# Reading the interface between an antibody and a YbjN domain protein

The target is a YbjN domain-containing protein from Sandarakinorhabdus cyanobacteriorum. Its site spans several strands, adjoining loops and helical segments, mixing hydrophobic and charged side chains.

Target sequence: MREVGYRAELAQDDLIKSGAGGLSFQITVFAGHSIQCWLGIGPTEPDDFSDTDVFAFNKKYRFAKSYVRIGDTGIRSIMLEQDFLFDVTLPDAAVKIREILDIWERSSAYLKTAMRNPALLQDETPKAE

Starting antibody Fv: VH: EVQLVESGGGLVQPGGSLRLSCAASGFTLSNYYIHWVRQAPGQGLEWVAYISTGAGSISYADSVKGRFTISADTSKNTAYLQMNSLRAEDTAVYYCARSPFYFLDSDDDNETNYWGQGTLVTVSS VL: DIQMTQSPSSLSASVGDRVTITCRASQSKFVVLAWYQQKPGKAPKLLIYSATNLQSGVPSRFSGSRSGTDFTLTISSLQPEDFATYYCQQIDVLDYIWTFGQGTKVEIK

Predicted structure:
Amino acid sequence: MREVGYRAELAQDDLIKSGAGGLSFQITVFAGHSIQCWLGIGPTEPDDFSDTDVFAFNKKYRFAKSYVRIGDTGIRSIMLEQDFLFDVTLPDAAVKIREILDIWERSSAYLKTAMRNPALLQDETPKAE
Amino acid sequence: EVQLVESGGGLVQPGGSLRLSCAASGFTLSNYYIHWVRQAPGQGLEWVAYISTGAGSISYADSVKGRFTISADTSKNTAYLQMNSLRAEDTAVYYCARSPFYFLDSDDDNETNYWGQGTLVTVSS
Amino acid sequence: DIQMTQSPSSLSASVGDRVTITCRASQSKFVVLAWYQQKPGKAPKLLIYSATNLQSGVPSRFSGSRSGTDFTLTISSLQPEDFATYYCQQIDVLDYIWTFGQGTKVEIK
Repeated sequence: MREVGYRAELAQDDLIKSGAGGLSFQITVFAGHSIQCWLGIGPTEPDDFSDTDVFAFNKKYRFAKSYVRIGDTGIRSIMLEQDFLFDVTLPDAAVKIREILDIWERSSAYLKTAMRNPALLQDETPKAE
Repeated sequence: EVQLVESGGGLVQPGGSLRLSCAASGFTLSNYYIHWVRQAPGQGLEWVAYISTGAGSISYADSVKGRFTISADTSKNTAYLQMNSLRAEDTAVYYCARSPFYFLDSDDDNETNYWGQGTLVTVSS
Repeated sequence: DIQMTQSPSSLSASVGDRVTITCRASQSKFVVLAWYQQKPGKAPKLLIYSATNLQSGVPSRFSGSRSGTDFTLTISSLQPEDFATYYCQQIDVLDYIWTFGQGTKVEIK
């Protein structure tokens, strides 16, 4: 984890907290069969990164999905989630986690970049990773 | 209960050094941004730096870059501000404060920015 | 970074008056704004977060509003304990840098 710029901490059971590139994210391993990375960015106003911008992000980029969350007090956040099948018990688990986290880091960076400049989402060419 | 307690302030000559501590209790430091904010006598608030060990992020105000270093020890739940090459204009009360991550699963997304009571740094000949 | 212009720098008012303090950002996107009250010798106290949300334990006479790049703190009926200095604080949601307004001192008339 540290060798690729990630920090990881086992917080509770199958939950790992980590951060990279100025973003905090969480990793959850479900019963040794899948892994989820997720983060949220907020508070945001609708005009900061609109529902249409979220849709355009999902259309352009593979792997992770973005969506809007409204909290109980009306605070609006932009979410990013990534899920993969993953078996922690297999011998290649460390290699697989590194590949998963490399994709996740790129997806998070793409979201942050798009939030600063939504015009980048007008490119119809899908991004690998 | 959430508490932030600053310590390490005092009198120092120009060019000297001090290390401030911000001891946190009632929350896990790595889940938050920890900021230092200073206030010179009779003046407004000036943001100095933050650290988030959870986000792997540090930032400094231009006025302190290269002279101040922010750090944290998560095992002691404490943040630090190492202040070197101190100048008279660094004289201020130094506060530490926390701010939340972009957490999304609780209404603690509206959590207060908790502040300590401050520690006085006086830079004078 | 976002620049905050806070006005007025001071004002004199009587108990019962309606008081309005403003901050202006140079841009409208990714601006999260808070309002603080500070009394002499004390740490700043959060009043309003996310521009309009009243912090728990803060009297309902305090309110915040936003119109574009203009942010307003309003005290609907000034009380003796409200004589203090008020600061706006901005956070950029993407890089978390804080910027404070210069403050507004509210004094008894």

All structures and binding effects described here are predicted by computation, not measured at the bench. HC and LC mark the antibody's heavy and light chains, and unprefixed residues belong to the target. Numbering runs sequentially along each chain, following no antibody scheme.

## The CDR loops around the helices and strands

The first variant is HC D107->N + LC L94->Q + LC D95->W. HC D107 hydrogen-bonds to the D72 backbone. LC L94 rests against I41, K112, M115 and R116, its backbone bonding to K112, and LC D95 forms a salt bridge with R116.

The variant is predicted to bind far more weakly. It cannot be placed reliably on the target, so its contacts are unknown. Losing a hydrophobic anchor and the neighboring charge pair is a plausible cause.

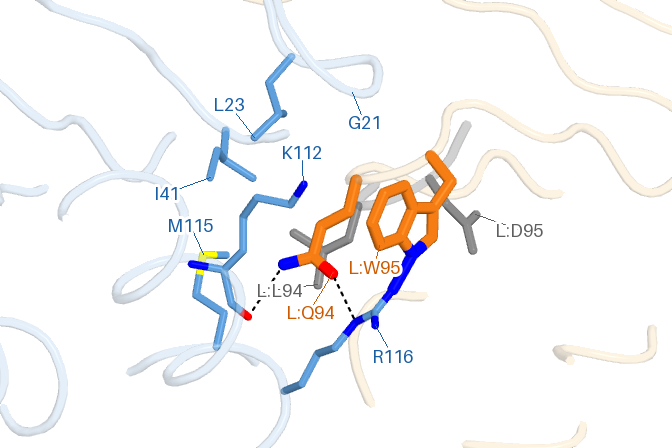
LC L94->Q + LC D95->W with target I41, K112, M115 and R116, showing old side chains in gray, new ones in orange and target residues in blue. The close-ups each come from a single predicted structure, whose polar contacts are dashed; only those that persist from model to model count as bonds in the text.

Next comes HC A55->F + HC Y102->P + LC F30->G. HC A55 touches S24, and HC Y102 grazes G40. LC F30 lies against D48 and M115, its backbone bonding to D48.

This combination is predicted to be severely damaging and yields no dependable complex. Glycine removes a packing side chain, proline may distort CDR-H3, and phenylalanine may crowd the strand; these possibilities cannot be separated.

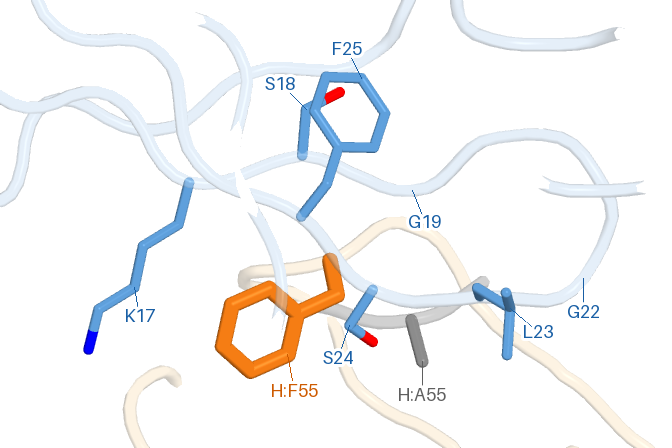
HC A55->F with target G19, G22, L23 and S24.

In HC T53->W + HC F103->N + HC L104->V, the threonine brushes R7 and the phenylalanine has no lasting partner. The leucine contacts W38, R69 and M79, with a backbone hydrogen bond to R69.

The mutations are predicted to be tolerated, and the starting design stays. HC W53 brushes K17, HC N103 remains free, and HC V104 keeps only W38, while LC L94 loses its packing with K112. Leucine's full reach at HC 104 seems dispensable.

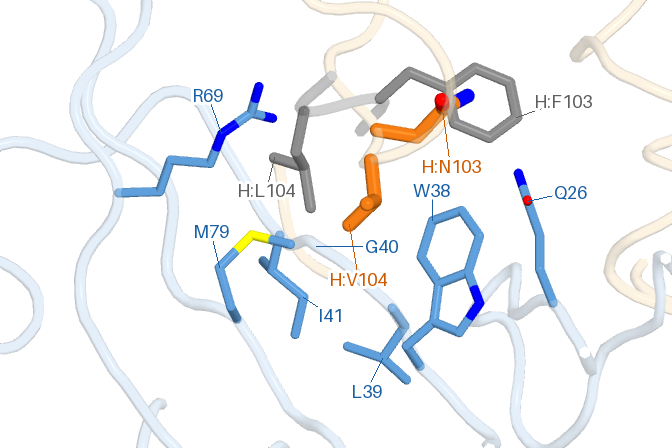
HC L104->V + HC F103->N with target W38, R69 and M79.

HC L104->P + LC F30->L + LC N53->Y replaces that same leucine, the phenylalanine against D48 and M115, and a CDR-L2 asparagine that just reaches T73.

The variant is predicted to bind more tightly and becomes the best design so far, carrying all three mutations forward. HC P104 trades W38 for G40 while keeping R69 and M79. LC L30 adds R116, and LC Y53 hydrogen-bonds to the T73 backbone. Elsewhere, HC Y102 gains packing with S77 and LC K29 bonds to the D47 backbone, though LC L94 loses its bond to K112. Proline may steady the loop and leucine may fit the helices better, but no mutation can be credited alone.

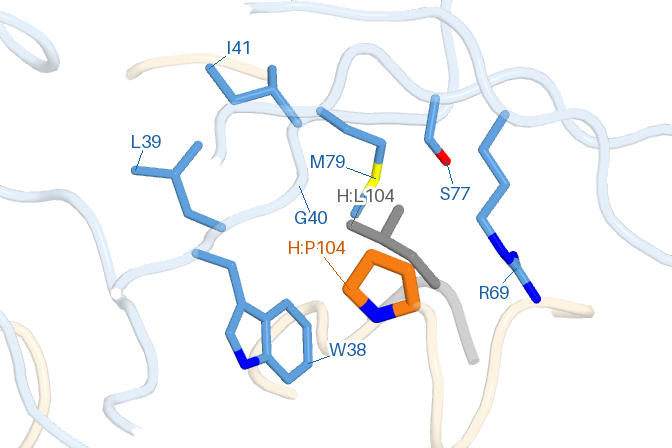
HC L104->P with target W38, G40, R69 and M79.

## The P43 loop and the strand face

HC S57->L + LC L30->R + LC V32->L changes a serine skimming G22, the leucine against D48, M115 and R116, and a valine resting on P43.

It is predicted to impair binding greatly. The antibody shifts: HC L57 meets G22 and L23, LC L32 keeps P43, and HC Y102 loses G40 and I41. LC R30 bonds to the M115 backbone but loses the D48 hydrogen bond and sits close to R116. Repulsion between these arginines may contribute.

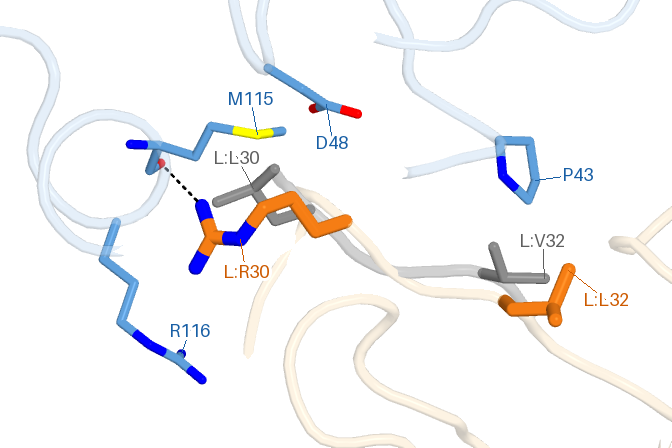
LC L30->R + LC V32->L with target P43, D48, M115 and R116.

The residues replaced in HC N31->S + HC D105->K + LC S50->L make only glancing contacts: the asparagine with E9 and K17, the aspartate with W38, and the serine with P43.

Predicted binding is about unchanged, and none is kept. HC S31 hydrogen-bonds to E9, HC K105 lies along W38 and M79 and pairs with E81, and LC L50 covers P43 and I75. HC P104 loses its packing with R69, which may offset these gains.

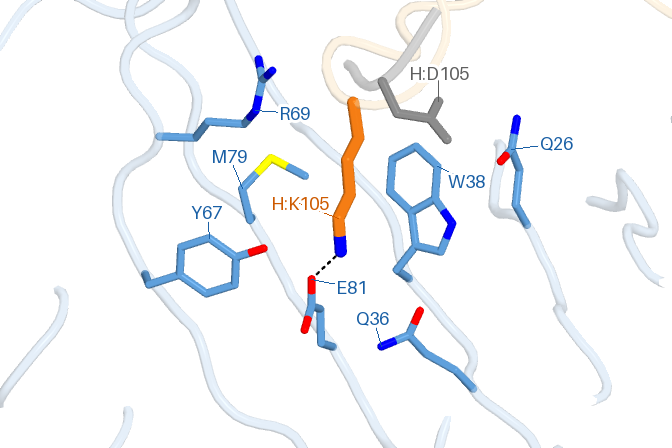
HC D105->K with target W38, R69, M79 and E81.

## Around S24 and R116

In HC S30->G + HC F101->M + LC D92->E, the serine hydrogen-bonds to E9, the phenylalanine leans on S24, and the aspartate forms a salt bridge with R116.

This variant is predicted to bind more weakly. HC G30 loses E9, while HC M101 and LC E92 keep their partners. The missing hydrogen bond could explain it, as could a poorer fit of the longer glutamate.

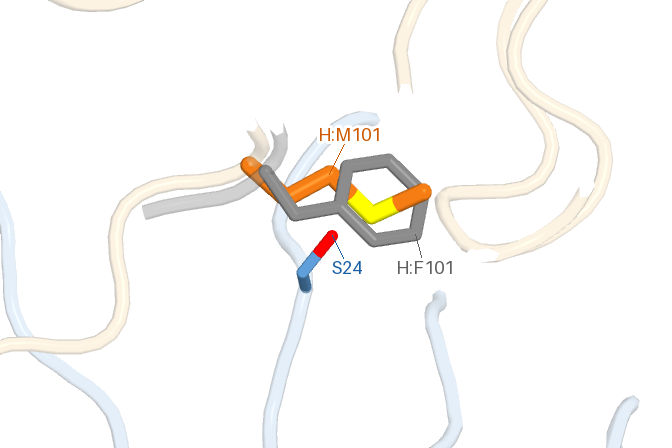
HC F101->M with target S24.

HC G54->K + HC D108->G + LC D92->E alters that R116 partner again. HC G54 bonds backbone to backbone with G19, and HC D108 has no stable contact.

The set is predicted to be damaging. HC K54 keeps G19, contacts K17 and S18 and pairs with E9, and LC E92 retains R116. However, HC Y102 loses I41 and LC Y53 loses its T73 bond. LC D92->E is a shared suspect with the previous variant, though it is never isolated.

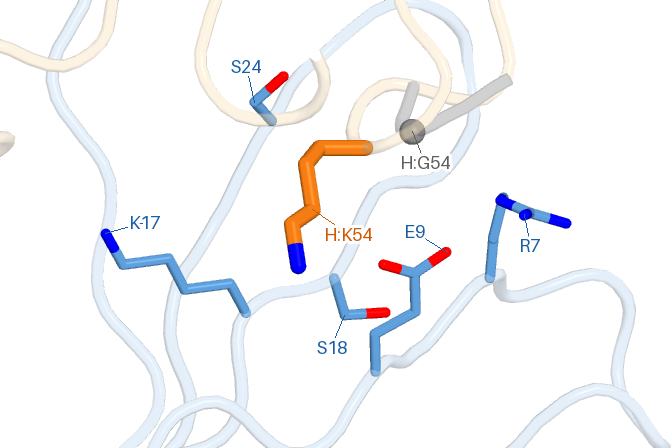
HC G54->K with target E9, K17 and S18.

HC G54->H + HC F101->G + HC Y102->E revisits the partners of G19 and S24, along with a tyrosine that lies over G40, I41 and S77 and hydrogen-bonds to S77.

The changes are predicted to be tolerated but are not carried forward. HC G101 and HC E102 disengage, and HC P104 loses packing with R69 and M79. Compensation may come from HC H54, which keeps G19, touches K17 and bonds to S24, and from HC F103, which now meets G40.

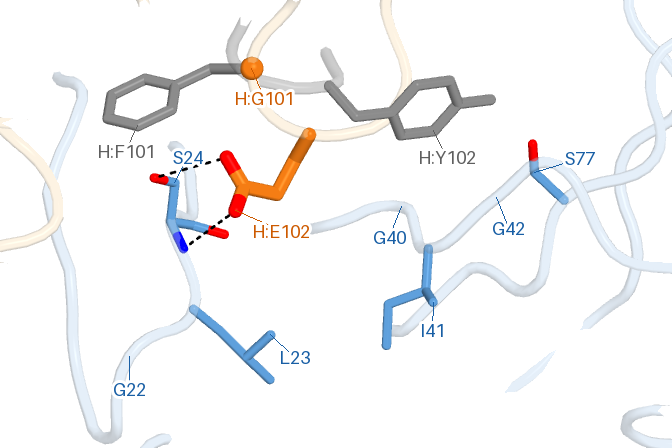
HC Y102->E + HC F101->G with target S24, G40, I41 and S77.

## CDR-L1 at the helices

In HC D105->N + LC K29->T + LC L30->F, the aspartate grazes W38, the lysine bonds to the D47 backbone, and the leucine contacts D48, M115 and R116.

Binding is predicted to be much weaker, with no trustworthy arrangement to inspect. The starting design accommodates phenylalanine at LC 30, so that reversion may not be the whole cause; threonine may be too short to replace the lysine.

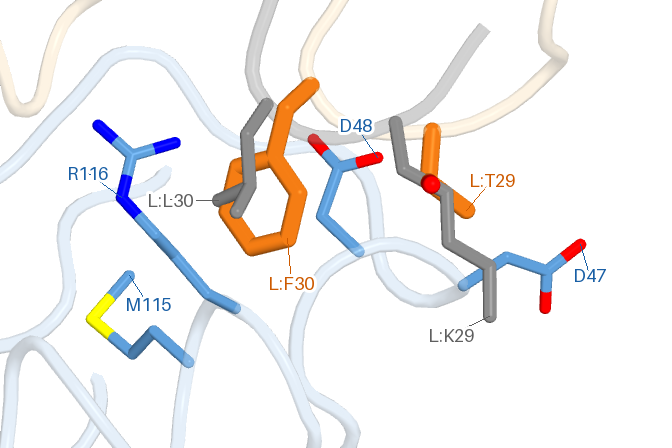
LC L30->F + LC K29->T with target D47, D48, M115 and R116.

HC N31->G + LC K29->F + LC L30->R replaces the same helix-facing pair, plus the asparagine that lightly touches E9 and K17.

It is predicted to be strongly damaging, and its placement is again uncertain. Phenylalanine cannot donate lysine's side-chain hydrogen bond, and arginine at LC 30 may again be repelled by R116.

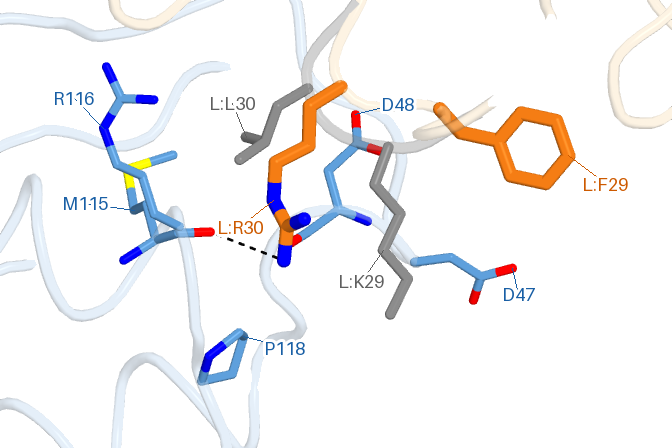
LC L30->R + LC K29->F with target D47, D48, M115 and R116.

HC D108->L + LC K29->R + LC V32->S changes an unengaged aspartate, the lysine bonded to D47, and the valine on P43.

The combination is predicted to improve binding, and all three mutations enter the best design so far. LC R29 hydrogen-bonds to the backbones of D48, M115 and R116 and rests against D48 and P118. LC S32 keeps P43, HC L108 stays free, and LC Y53 settles against T73 and I75. Arginine is the likeliest contributor, since its broad guanidinium group can bridge backbone carbonyls, but it is not tested alone.

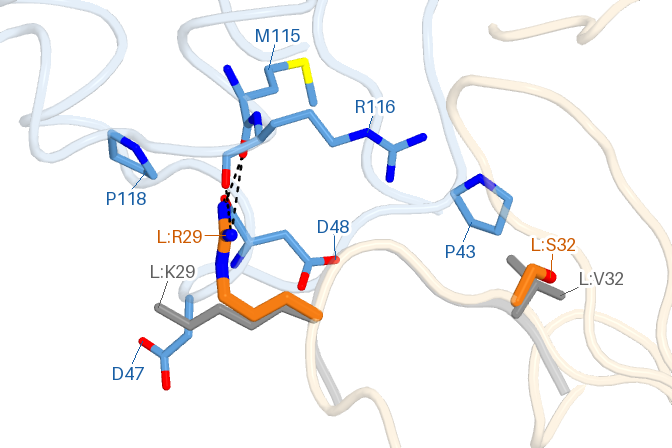
LC K29->R + LC V32->S with target P43, D48, M115, R116 and P118.

## CDR-H3 and its neighbors

In HC F103->N + HC D109->F + LC S32->I, neither heavy-chain residue holds a steady contact, and the serine touches P43.

The variant is predicted to bind about equally well and is not kept. Both heavy-chain positions remain free, and LC I32 retains P43. LC R29 gains a bond to the D47 backbone while LC Y53 loses T73. Serine at LC 32 therefore seems inessential.

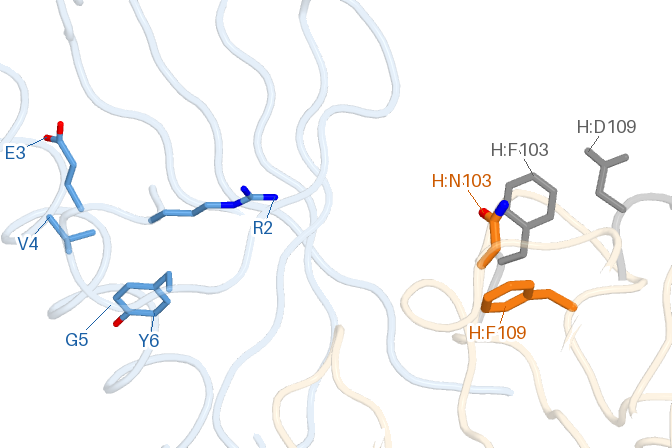
HC F103->N + HC D109->F with target R2, E3, V4, G5 and Y6.

HC A55->F + HC F101->E + HC F103->G replaces an alanine skimming the stretch from G19 to S24, the phenylalanine on S24, and its unengaged neighbor.

These mutations are predicted to impair binding. HC F55 contacts S24, HC E101 pairs with K17, and HC G103 brushes G40. However, the bonds from HC Y33 to G22 and HC G54 to G19 disappear, and HC Y102 loses G40. The bulky ring at HC 55 may push CDR-H2 off the strand.

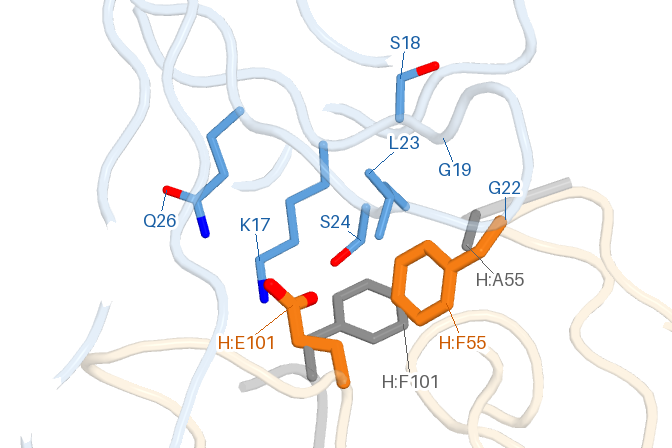
HC A55->F + HC F101->E with target K17, G19, G22 and S24.

## The whole interface

The best design overall carries HC L104->P + HC D108->L + LC K29->R + LC F30->L + LC V32->S + LC N53->Y. It is predicted to bind far more tightly than the starting design, with a confidently modelled interface.

Final sequence: VH: EVQLVESGGGLVQPGGSLRLSCAASGFTLSNYYIHWVRQAPGQGLEWVAYISTGAGSISYADSVKGRFTISADTSKNTAYLQMNSLRAEDTAVYYCARSPFYFPDSDLDNETNYWGQGTLVTVSS VL: DIQMTQSPSSLSASVGDRVTITCRASQSRLVSLAWYQQKPGKAPKLLIYSATYLQSGVPSRFSGSRSGTDFTLTISSLQPEDFATYYCQQIDVLDYIWTFGQGTKVEIK

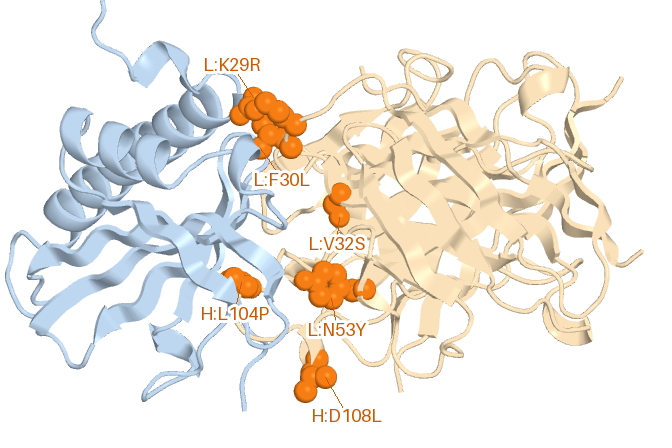
The final complex, with the target in pale blue, the antibody in pale orange and side chains that differ from the start as orange spheres.

At the helices, the predictions favor arginine at LC 29 to reach backbone carbonyls, leucines at LC 30 and LC 94 against M115, and aspartates at LC 92 and LC 95 to pair with R116. On the strands and loops, they favor LC Y53 against T73 and I75, HC P104 against R69 and M79, and a small residue at HC 55 beside the backbone bond from HC 54 to G19. HC Y102 contacts the target broadly but appears replaceable when other positions change too, while HC 103 and LC 32 accept varied side chains.

The predictions disfavor arginine or glycine at LC 30, threonine or phenylalanine at LC 29, phenylalanine at HC 55, glutamate at LC 92, and giving up LC L94 and LC D95 together. Each preference is inferred from combined mutations, and a new salt bridge is worth weighing against the contacts lost elsewhere.